The binder covers a patch of strands and loops on a DUF2703 domain-containing protein, where hydrophobic side chains lie among charged residues and exposed backbone.

Target sequence: MEIELLYTEDCPWYQTVLKYLEEIVKEKKLDIPVKMLKIKSDDDAVKHRFTGSPTARGNGQDIDFAAQEKEIVSMGCRLYLEGDKISNLPSKEMIRRAIESYIQGTSN

Starting sequence of the 81-residue minibinder: GNIEIVEIRQNNVRLAALEVLENIQKAWKKGKPEMKAILYRKEKDKKIIKEHKEYIEKQKKKFIKEQKIGMEVELEIRQEN

Modelled complex:
């Protein structure tokens, strides 16, 4: 299992997402680092198929399962929709559910 | 000019709304006083198109108000043929 956090400095919400990722990795007793990937240019964004800051992925899959078909490459600040709530970052519960799904996908 | 024009090709209504809002943020950060979003849809059912436009307009108005964005934003839906 690989966990990546892609971000730009202009959108500071990645710091909270990193905190959530590290807490959940520890909570689930996964001995894996979070790979930090700073996106510095439009070319970097294209190379990594970056859909806005912050983006978190497990095994290349976006932790927001409802946004899997998002294809627009952007250096901008990404928004997340959970129910009717729009936020600058995914909730800790969205991240937890995604990581739990990745664990179950690899367990058998 | 002073008008940011963006074209959005997204058939998922929730993702389309988010793309409109993300572009509003981007244009506002650039200091643009106006934005026009042109959303291309493959949907042909007129009732569904109207419902989706109303949903996106609602999310747009709420976001602009909550974020205190002083930008005029026009949304146009075009059918992709």
């Amino acid at each position: 299992m690989e966990i990546e956090l892609l971000y730009t400095e202009d959108c500071p919400w990645y710091q909270t997402v990193l905190k959530y990722l590290e807490e959940i990795v520890k909570e689930k007793k996964l001995d894996i680092p979070v790979k930090m990937l700073k996106i510095k240019s439009d070319d970097d964004a294209v190379k990594h198929r970056f859909t806005g800051s912050p983006t978190a992925r497990g095994n290349g899959q976006d932790i927001d399962f409802a946004a899997q078909e998002k294809e627009i490459v952007s250096m901008g600040c990404r928004l997340y929709l959970e129910g009717d709530k729009i936020s600058n970052l995914p909730s800790k519960e969205m991240i937890r559910r995604a990581i739990e799904s990745y664990i179950q996908g690899t367990s058998n | 000019g002073n008008i940011e024009i963006v074209e959005i090709r997204q058939n998922n209504v929730r993702l389309a709304a988010l793309e409109v809002l993300e572009n509003i943020q981007k244009a506002w950060k650039k200091g643009k006083p106006e934005m026009k979003a042109i959303l291309y849809r493959k949907e042909k059912d007129k009732k569904i198109i109207k419902e989706h436009k109303e949903y996106i307009e609602k999310q747009k108005k709420k976001f602009i108000k909550e974020q205190k964005i002083g930008m005029e934003v026009e949304l146009e839906i075009r059918q992709e043929n």

All structures and outcomes here are computed, and none has been confirmed by experiment.

At the start, the binder's first helix lays Arg14, Leu18, Leu21, Glu22 and Gln25 across target Leu79, Leu81 and Ile86, joined by Phe63 from its second helix. Binder Asn12 and Leu15 reach the loop around target Glu69. Each variant carries binder mutations made on the best design so far, called the parent.

## Position 18

What happens when Leu18Ala shortens a side chain in the first helix?

Result: The mutation is predicted to be strongly deleterious. Leu18 rests against target Leu79, Leu81 and Ile86, and with alanine the binder cannot be placed reliably. A lone methyl group probably leaves too much of this hydrophobic patch uncovered.

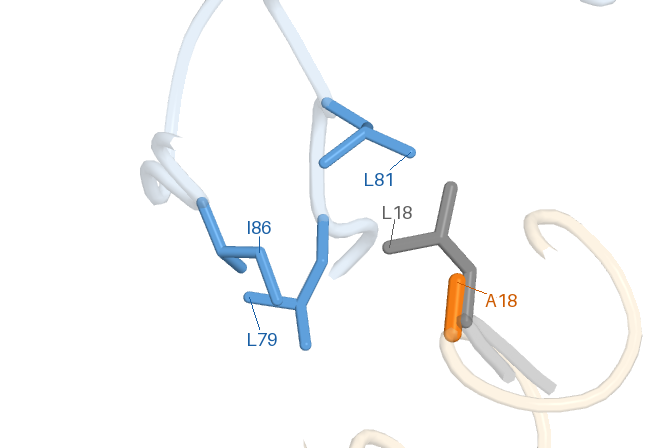
Leu18Ala is overlaid on the parent's pose, with the old side chain gray, the new one orange, and target Leu79, Leu81 and Ile86 blue. Dashes in these pictures mark polar contacts in a single prediction; only those that persist from model to model count as bonds in the text.

## Positions 19 and 21

How does the first helix respond to two aspartates, Glu19Asp/Leu21Asp?

Result: The variant comes out far behind in the prediction, with no dependable binding mode. Glu19 only grazes target Ile72, whereas Leu21 lies on target Leu79 and Ile86. A charge against those nonpolar groups is the likelier problem, though aspartate also suits helices poorly.

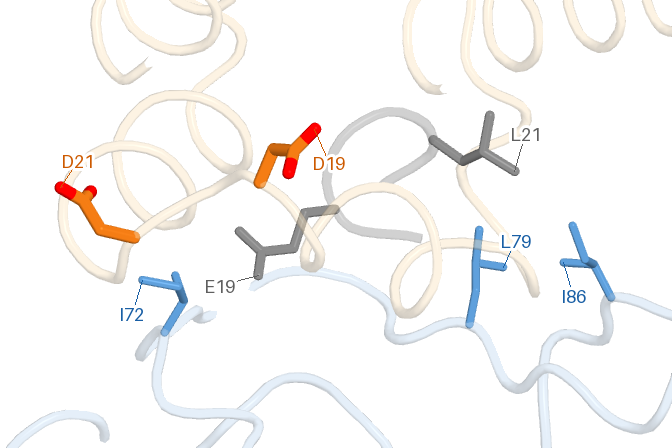
Glu19Asp/Leu21Asp is superimposed on the parent's pose beside target Ile72, Leu79 and Ile86.

## Positions 14 and 55

What about one mutation in each helix, Arg14Leu/Tyr55Asp?

Result: This pair is predicted to be deleterious. Arg14 leans on target Leu81 and hydrogen-bonds to the backbone of target Gly83, while Tyr55 just brushes target Leu81. The variant's placement is uncertain, and either mutation could be responsible.

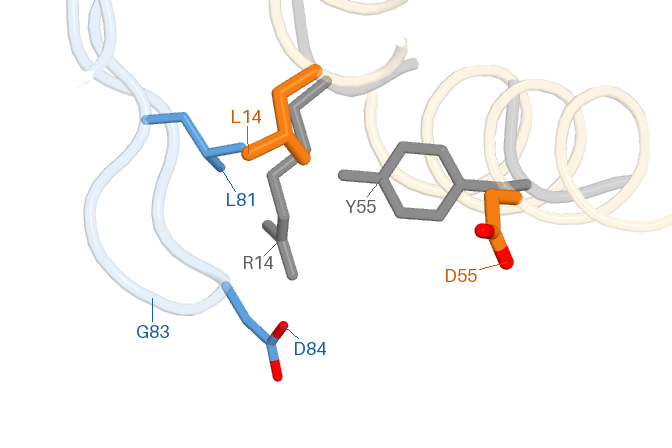
Arg14Leu/Tyr55Asp appears with target Leu81, Gly83 and Asp84.

## Positions 12 and 18

What follows when Asn12His/Leu18Tyr puts rings into a loop and the first helix?

Result: The prediction puts this variant far behind. With no reliable pose, it is unclear what replaces the hydrogen bond from Asn12 to target Glu69 or the packing of Leu18. Tyrosine may be too bulky for the space by target Leu79 and Leu81.

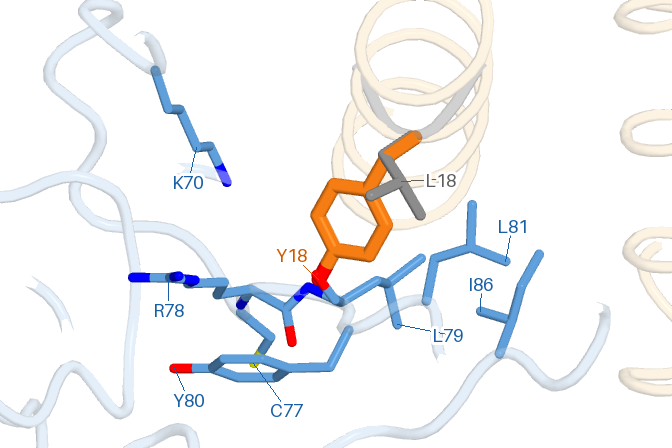
Leu18Tyr is laid onto the parent's pose near target Leu79, Tyr80, Leu81 and Ile86.

## Positions 19 and 25

Glu19Asp/Gln25Asn trims one methylene from each of two first-helix residues. What does that do?

Result: It is predicted to be strongly deleterious, and the binder's position becomes uncertain. Glu19 is marginal to the interface, but Gln25 contacts target Leu79 and hydrogen-bonds to the backbone of target Cys77. Asparagine may fall short of that backbone, and both replacements favor helices less.

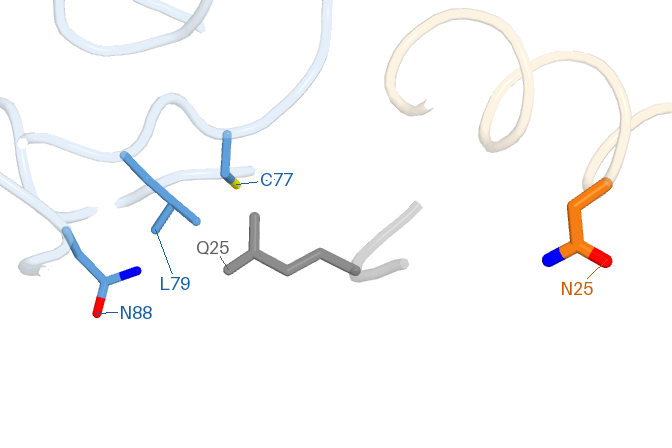
Gln25Asn is overlaid on the parent's pose with target Cys77, Leu79 and Asn88.

## Positions 12, 21 and 22

Where does Asn12Tyr/Leu21Ala/Glu22Leu land?

Result: It lands far behind in the prediction, without a trustworthy pose. Glu22 forms a salt bridge with target Lys70, lies against target Arg78 and Leu79, and hydrogen-bonds to the latter's backbone. A leucine side chain can make neither polar contact, although the smaller residue at 21 and the larger one at 12 may share the blame.

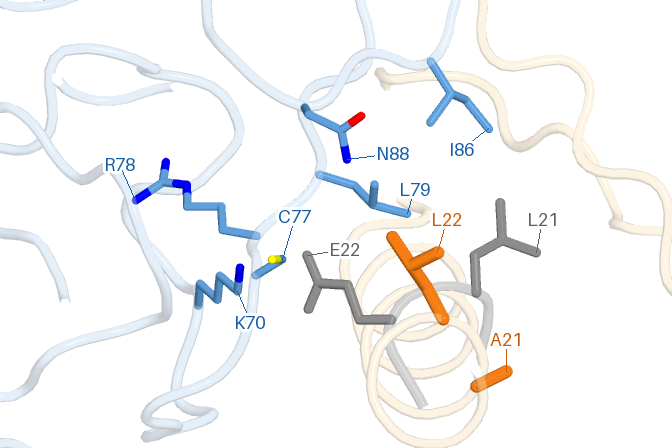
Leu21Ala/Glu22Leu is shown among target Lys70, Arg78, Leu79 and Ile86.

## Position 17

What does a larger side chain, Ala17Leu, do in the first helix?

Result: The mutation is predicted to be beneficial, and this variant becomes the parent. Ala17 has no lasting contact with the target, whereas Leu17 lightly touches target Leu81 and Ile86. Binder Phe63 also gains packing against target Ile86, so the benefit may be partly indirect.

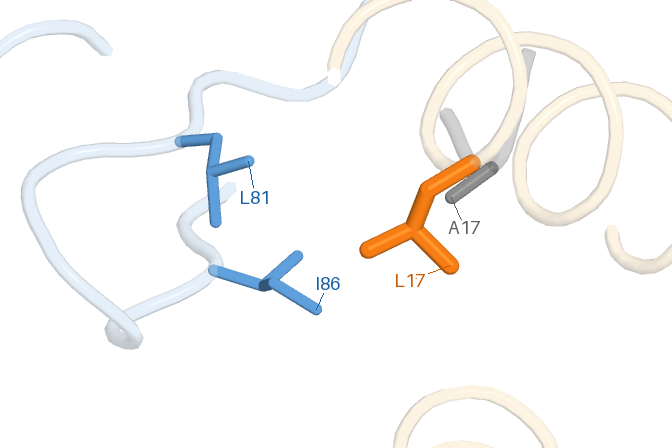
Ala17Leu sits beside target Leu81 and Ile86.

## Positions 12, 18 and 19

How do two threonines and a tryptophan, Asn12Thr/Leu18Thr/Glu19Trp, fare?

Result: Together they are predicted to be strongly deleterious. Thr12 loses the bond to target Glu69, and Thr18 scarcely reaches target Leu79 and Leu81. Binder Lys29 also loses a salt bridge to target Asp10.

Trp19 does settle on target Ile72, and binder Arg14 trades its bond to target Gly83 for contacts with target Asp64, Ala66 and the Leu81 backbone. These gains apparently cannot offset the losses.

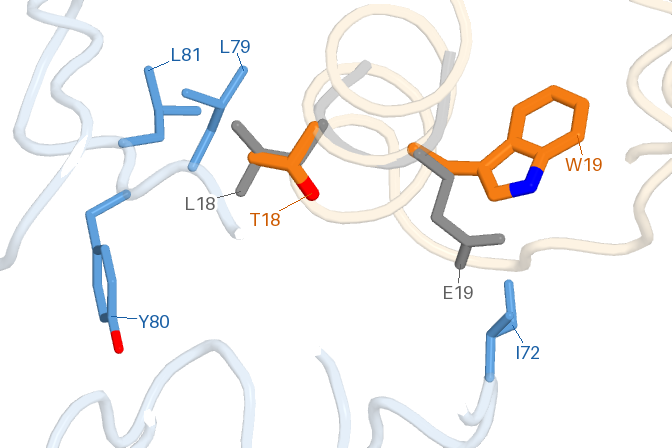
Leu18Thr/Glu19Trp is drawn with target Ile72, Leu79 and Leu81.

## Positions 7, 59 and 62

What if Glu7Thr/Gln59Met/Lys62Arg alters the first strand and second helix?

Result: The variant comes out ahead in the prediction, and all three mutations carry forward. Where Gln59 only skims target Asp84 and Ile86, the more hydrophobic Met59 packs against them. Arg62 hydrogen-bonds to the backbone of target Asp84, where lysine has no steady contact. Position 7 makes no lasting contact either way, so the second helix is the likelier source of the gain.

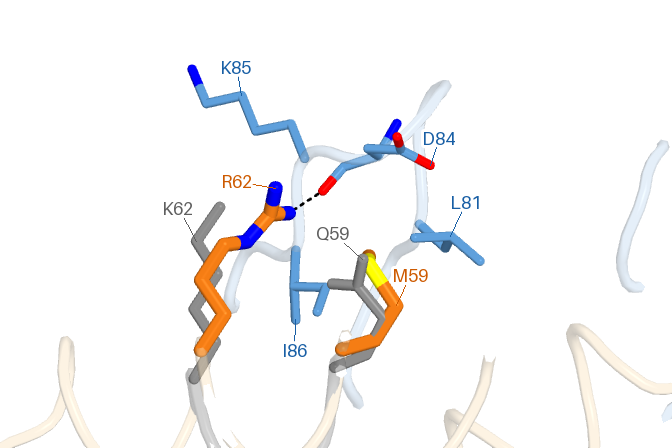
Gln59Met/Lys62Arg appears beside target Leu81, Asp84, Lys85 and Ile86.

## Positions 14, 15 and 62

What comes of redistributing charge on the helices with Arg14Ala/Leu15Arg/Arg62Glu?

Result: The predicted effect is strongly deleterious. Ala14 hardly meets target Leu81 and loses the bond to target Gly83, while Glu62 lets go of target Asp84. Arg15 keeps leucine's contact with target Ala67 but exchanges target Glu69 for a salt bridge to target Glu71 and a backbone bond to target Ala66. The new polar contacts seem a poor trade.

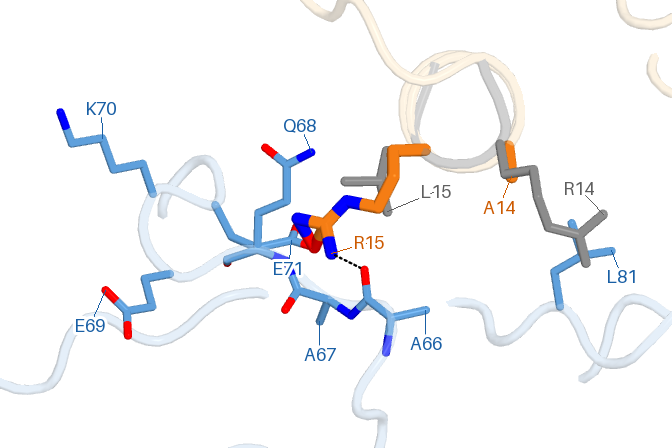
Arg14Ala/Leu15Arg is shown with target Ala66, Ala67, Glu69, Glu71 and Leu81.

## Positions 18, 19 and 62

How does Leu18Met/Glu19Asp/Arg62Tyr compare with the parent?

Result: It falls far behind in the prediction. Met18 keeps target Leu79 and Leu81 and adds target Tyr80, while Asp19 gains a salt bridge to target Lys70 and firmer contact with target Ile72. Tyr62 loses the bond to target Asp84. These contacts do not explain so large a setback.

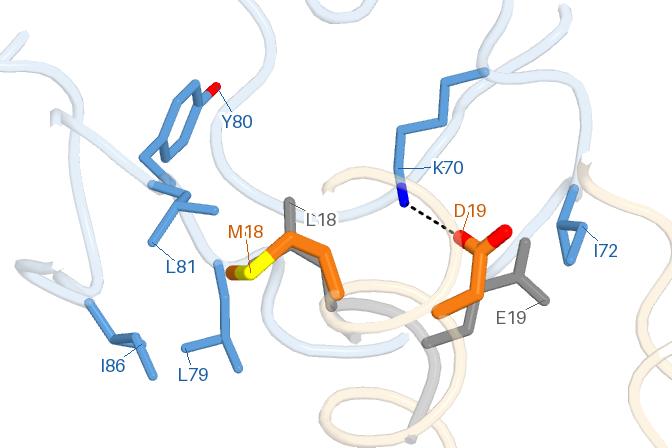
Leu18Met/Glu19Asp is drawn among target Lys70, Ile72, Leu79, Tyr80 and Leu81.

## Positions 21, 22 and 25

What does Leu21Gln/Glu22Gln/Gln25Phe do to the face of the first helix?

Result: The combination is predicted to be strongly deleterious, and no convincing complex emerges. It makes the residue facing target Ile86 polar, removes the charge paired with target Lys70, and introduces a bulky ring where glutamine meets target Leu79. Any of these could contribute.

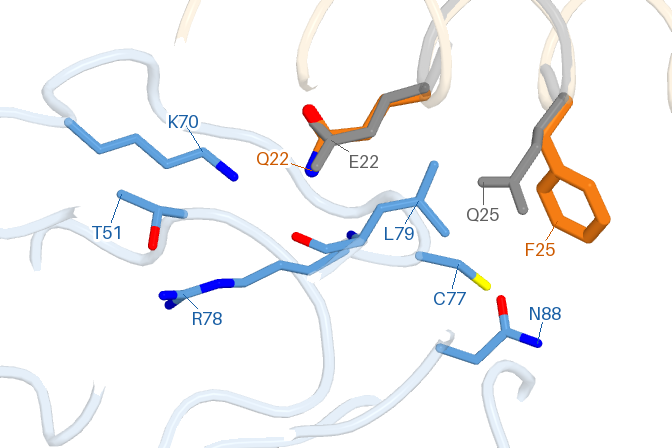
Glu22Gln/Gln25Phe is superimposed on the parent's pose near target Lys70, Cys77, Arg78 and Leu79.

## Position 22

And what about Glu22Gln alone?

Result: This variant comes out behind in the prediction. Gln22 preserves the packing on target Arg78 and Leu79 and the backbone hydrogen bond, but loses the salt bridge to target Lys70. The negative charge therefore appears to matter, even with binder Glu19 now resting on target Ile72.

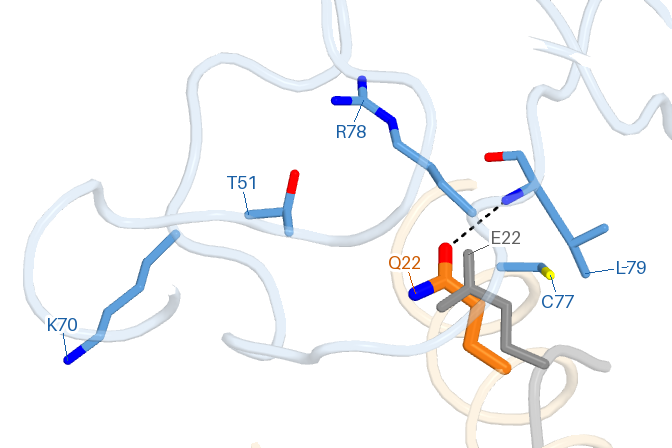
Glu22Gln appears with target Lys70, Arg78 and Leu79.

## Positions 18, 59 and 63

What happens when Leu18Tyr/Met59Asp/Phe63Leu changes both helices?

Result: The set is predicted to be strongly deleterious, leaving the pose unresolved. Tyrosine may again crowd target Leu79 and Leu81. Asp59 could repel target Asp84, which methionine lies against, and Leu63 offers target Leu79 and Ile86 less surface than phenylalanine does.

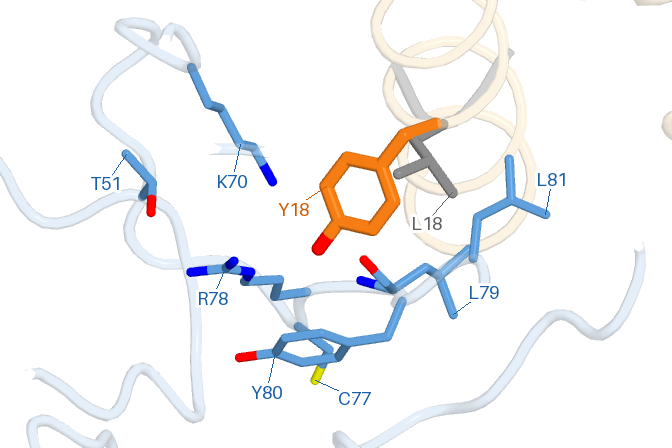
Leu18Tyr is overlaid on the parent's pose by target Arg78, Leu79, Tyr80 and Leu81.

## Positions 15 and 17

How does Leu15Met/Leu17Ala, in the first helix, turn out?

Result: The prediction places it behind the parent. Met15 holds target Ala67 but loses target Glu69. Ala17 gives up a light touch on target Leu81, and binder Met59 slips off target Asp84. This fits the earlier benefit of Leu17, though Met15 may also cost something.

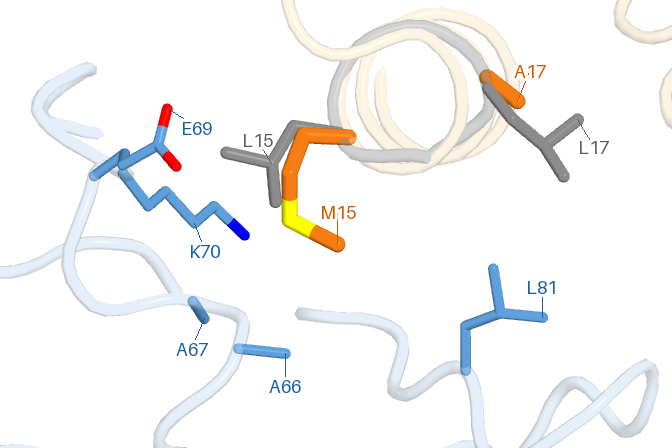
Leu15Met/Leu17Ala is shown beside target Ala67, Glu69 and Leu81.

## Positions 62 and 74

What is the effect of Arg62Lys/Glu74Leu, in the second helix and third strand?

Result: The pair is predicted to be neutral, and the parent stays. Lys62 merely brushes target Asp84 instead of bonding to its backbone, and neither residue at 74 steadily engages the target. That bond seems dispensable, which points indirectly to Met59 for the earlier gain.

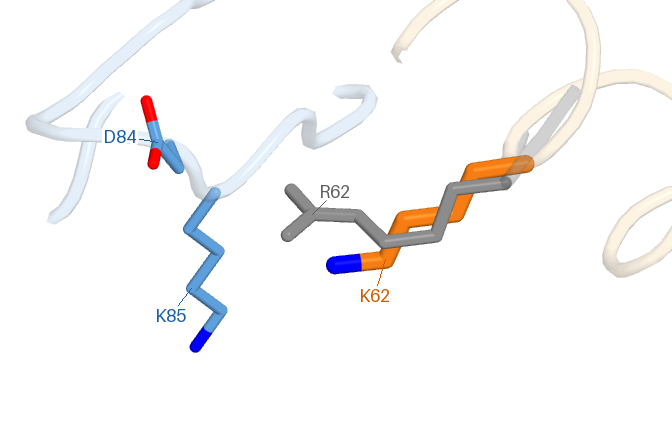
Arg62Lys is drawn with target Asp84 and Lys85.

## Positions 14 and 29

What about Arg14Tyr/Lys29Arg, toward opposite ends of the first helix?

Result: The variant comes out about level in the prediction and is not kept. Tyr14 retains packing on target Leu81 without the bond to target Gly83. Arg29 loses the salt bridge to target Asp10 and only grazes that area, while binder Gln25 gains a hydrogen bond to target Asn88. Covering target Leu81 may be the main job of position 14.

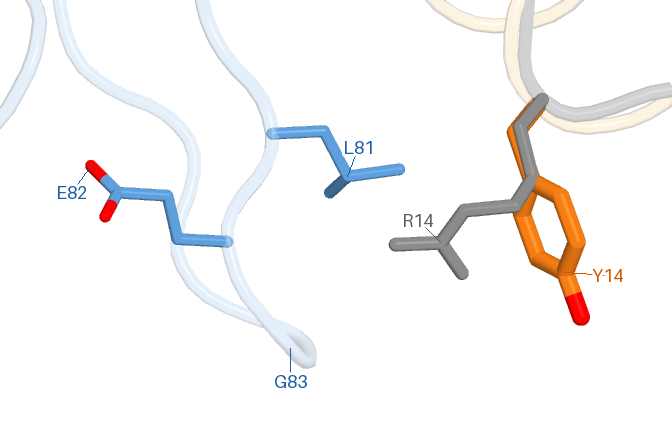
Arg14Tyr sits near target Leu81, Glu82 and Gly83.

## Positions 18 and 24

What do two valines in the first helix, Leu18Val/Ile24Val, bring?

Result: They are predicted to be beneficial, and the variant becomes the parent. Val18 still contacts target Leu79 and Leu81, and position 24 has no steady target contact before or after. Binder Gln25 gains a hydrogen bond to target Asn88, while binder Leu21 leaves target Leu79. The smaller side chains may let the helix settle differently, but neither can be credited alone.

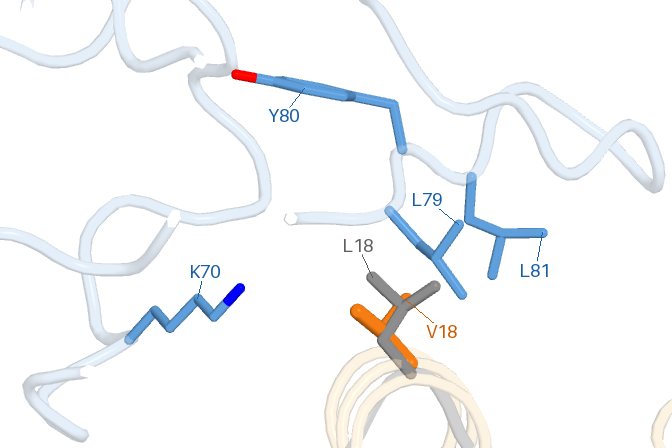
Leu18Val appears with target Lys70, Leu79, Tyr80 and Leu81.

## What this target wants

The best design carries Glu7Thr/Ala17Leu/Leu18Val/Ile24Val/Gln59Met/Lys62Arg. It comes out far ahead of the start in the prediction, with a confidently modelled interface.

Final sequence: GNIEIVTIRQNNVRLALVEVLENVQKAWKKGKPEMKAILYRKEKDKKIIKEHKEYIEKMKKRFIKEQKIGMEVELEIRQEN

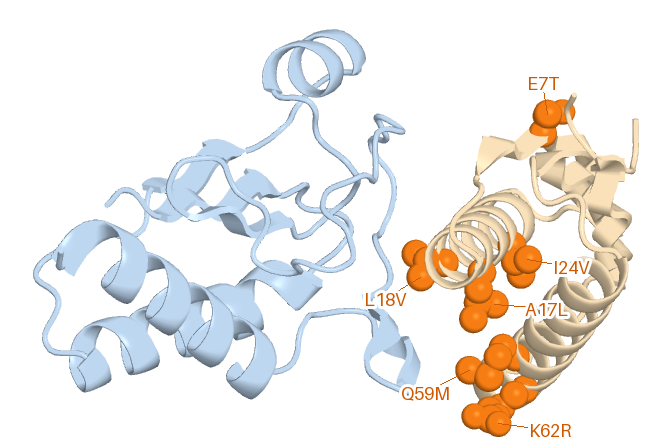
The final complex shows the target in pale blue and the binder in pale orange, with side chains that differ from the start as orange spheres.

The predictions favor nonpolar cover over target Leu79, Leu81 and Ile86. Binder position 18 does best with a medium, branched hydrophobic residue, valine or leucine, supported by Leu17, Leu21, Met59 and Phe63. Around this core, they favor glutamate at binder position 22 for target Lys70, glutamine at 25 for target Cys77 and Asn88, and a large side chain at 14, arginine or tyrosine, over target Leu81. Binder Asn12 and Leu15 hold the loop around target Glu69, while binder position 62 accepts arginine or lysine.

In the binder, the predictions argue directly against alanine at 18 and against neutralizing 22. From combined mutations only, they also caution against threonine, methionine or tyrosine at 18, polar or tiny residues at 21, and acidic residues facing target Asp84.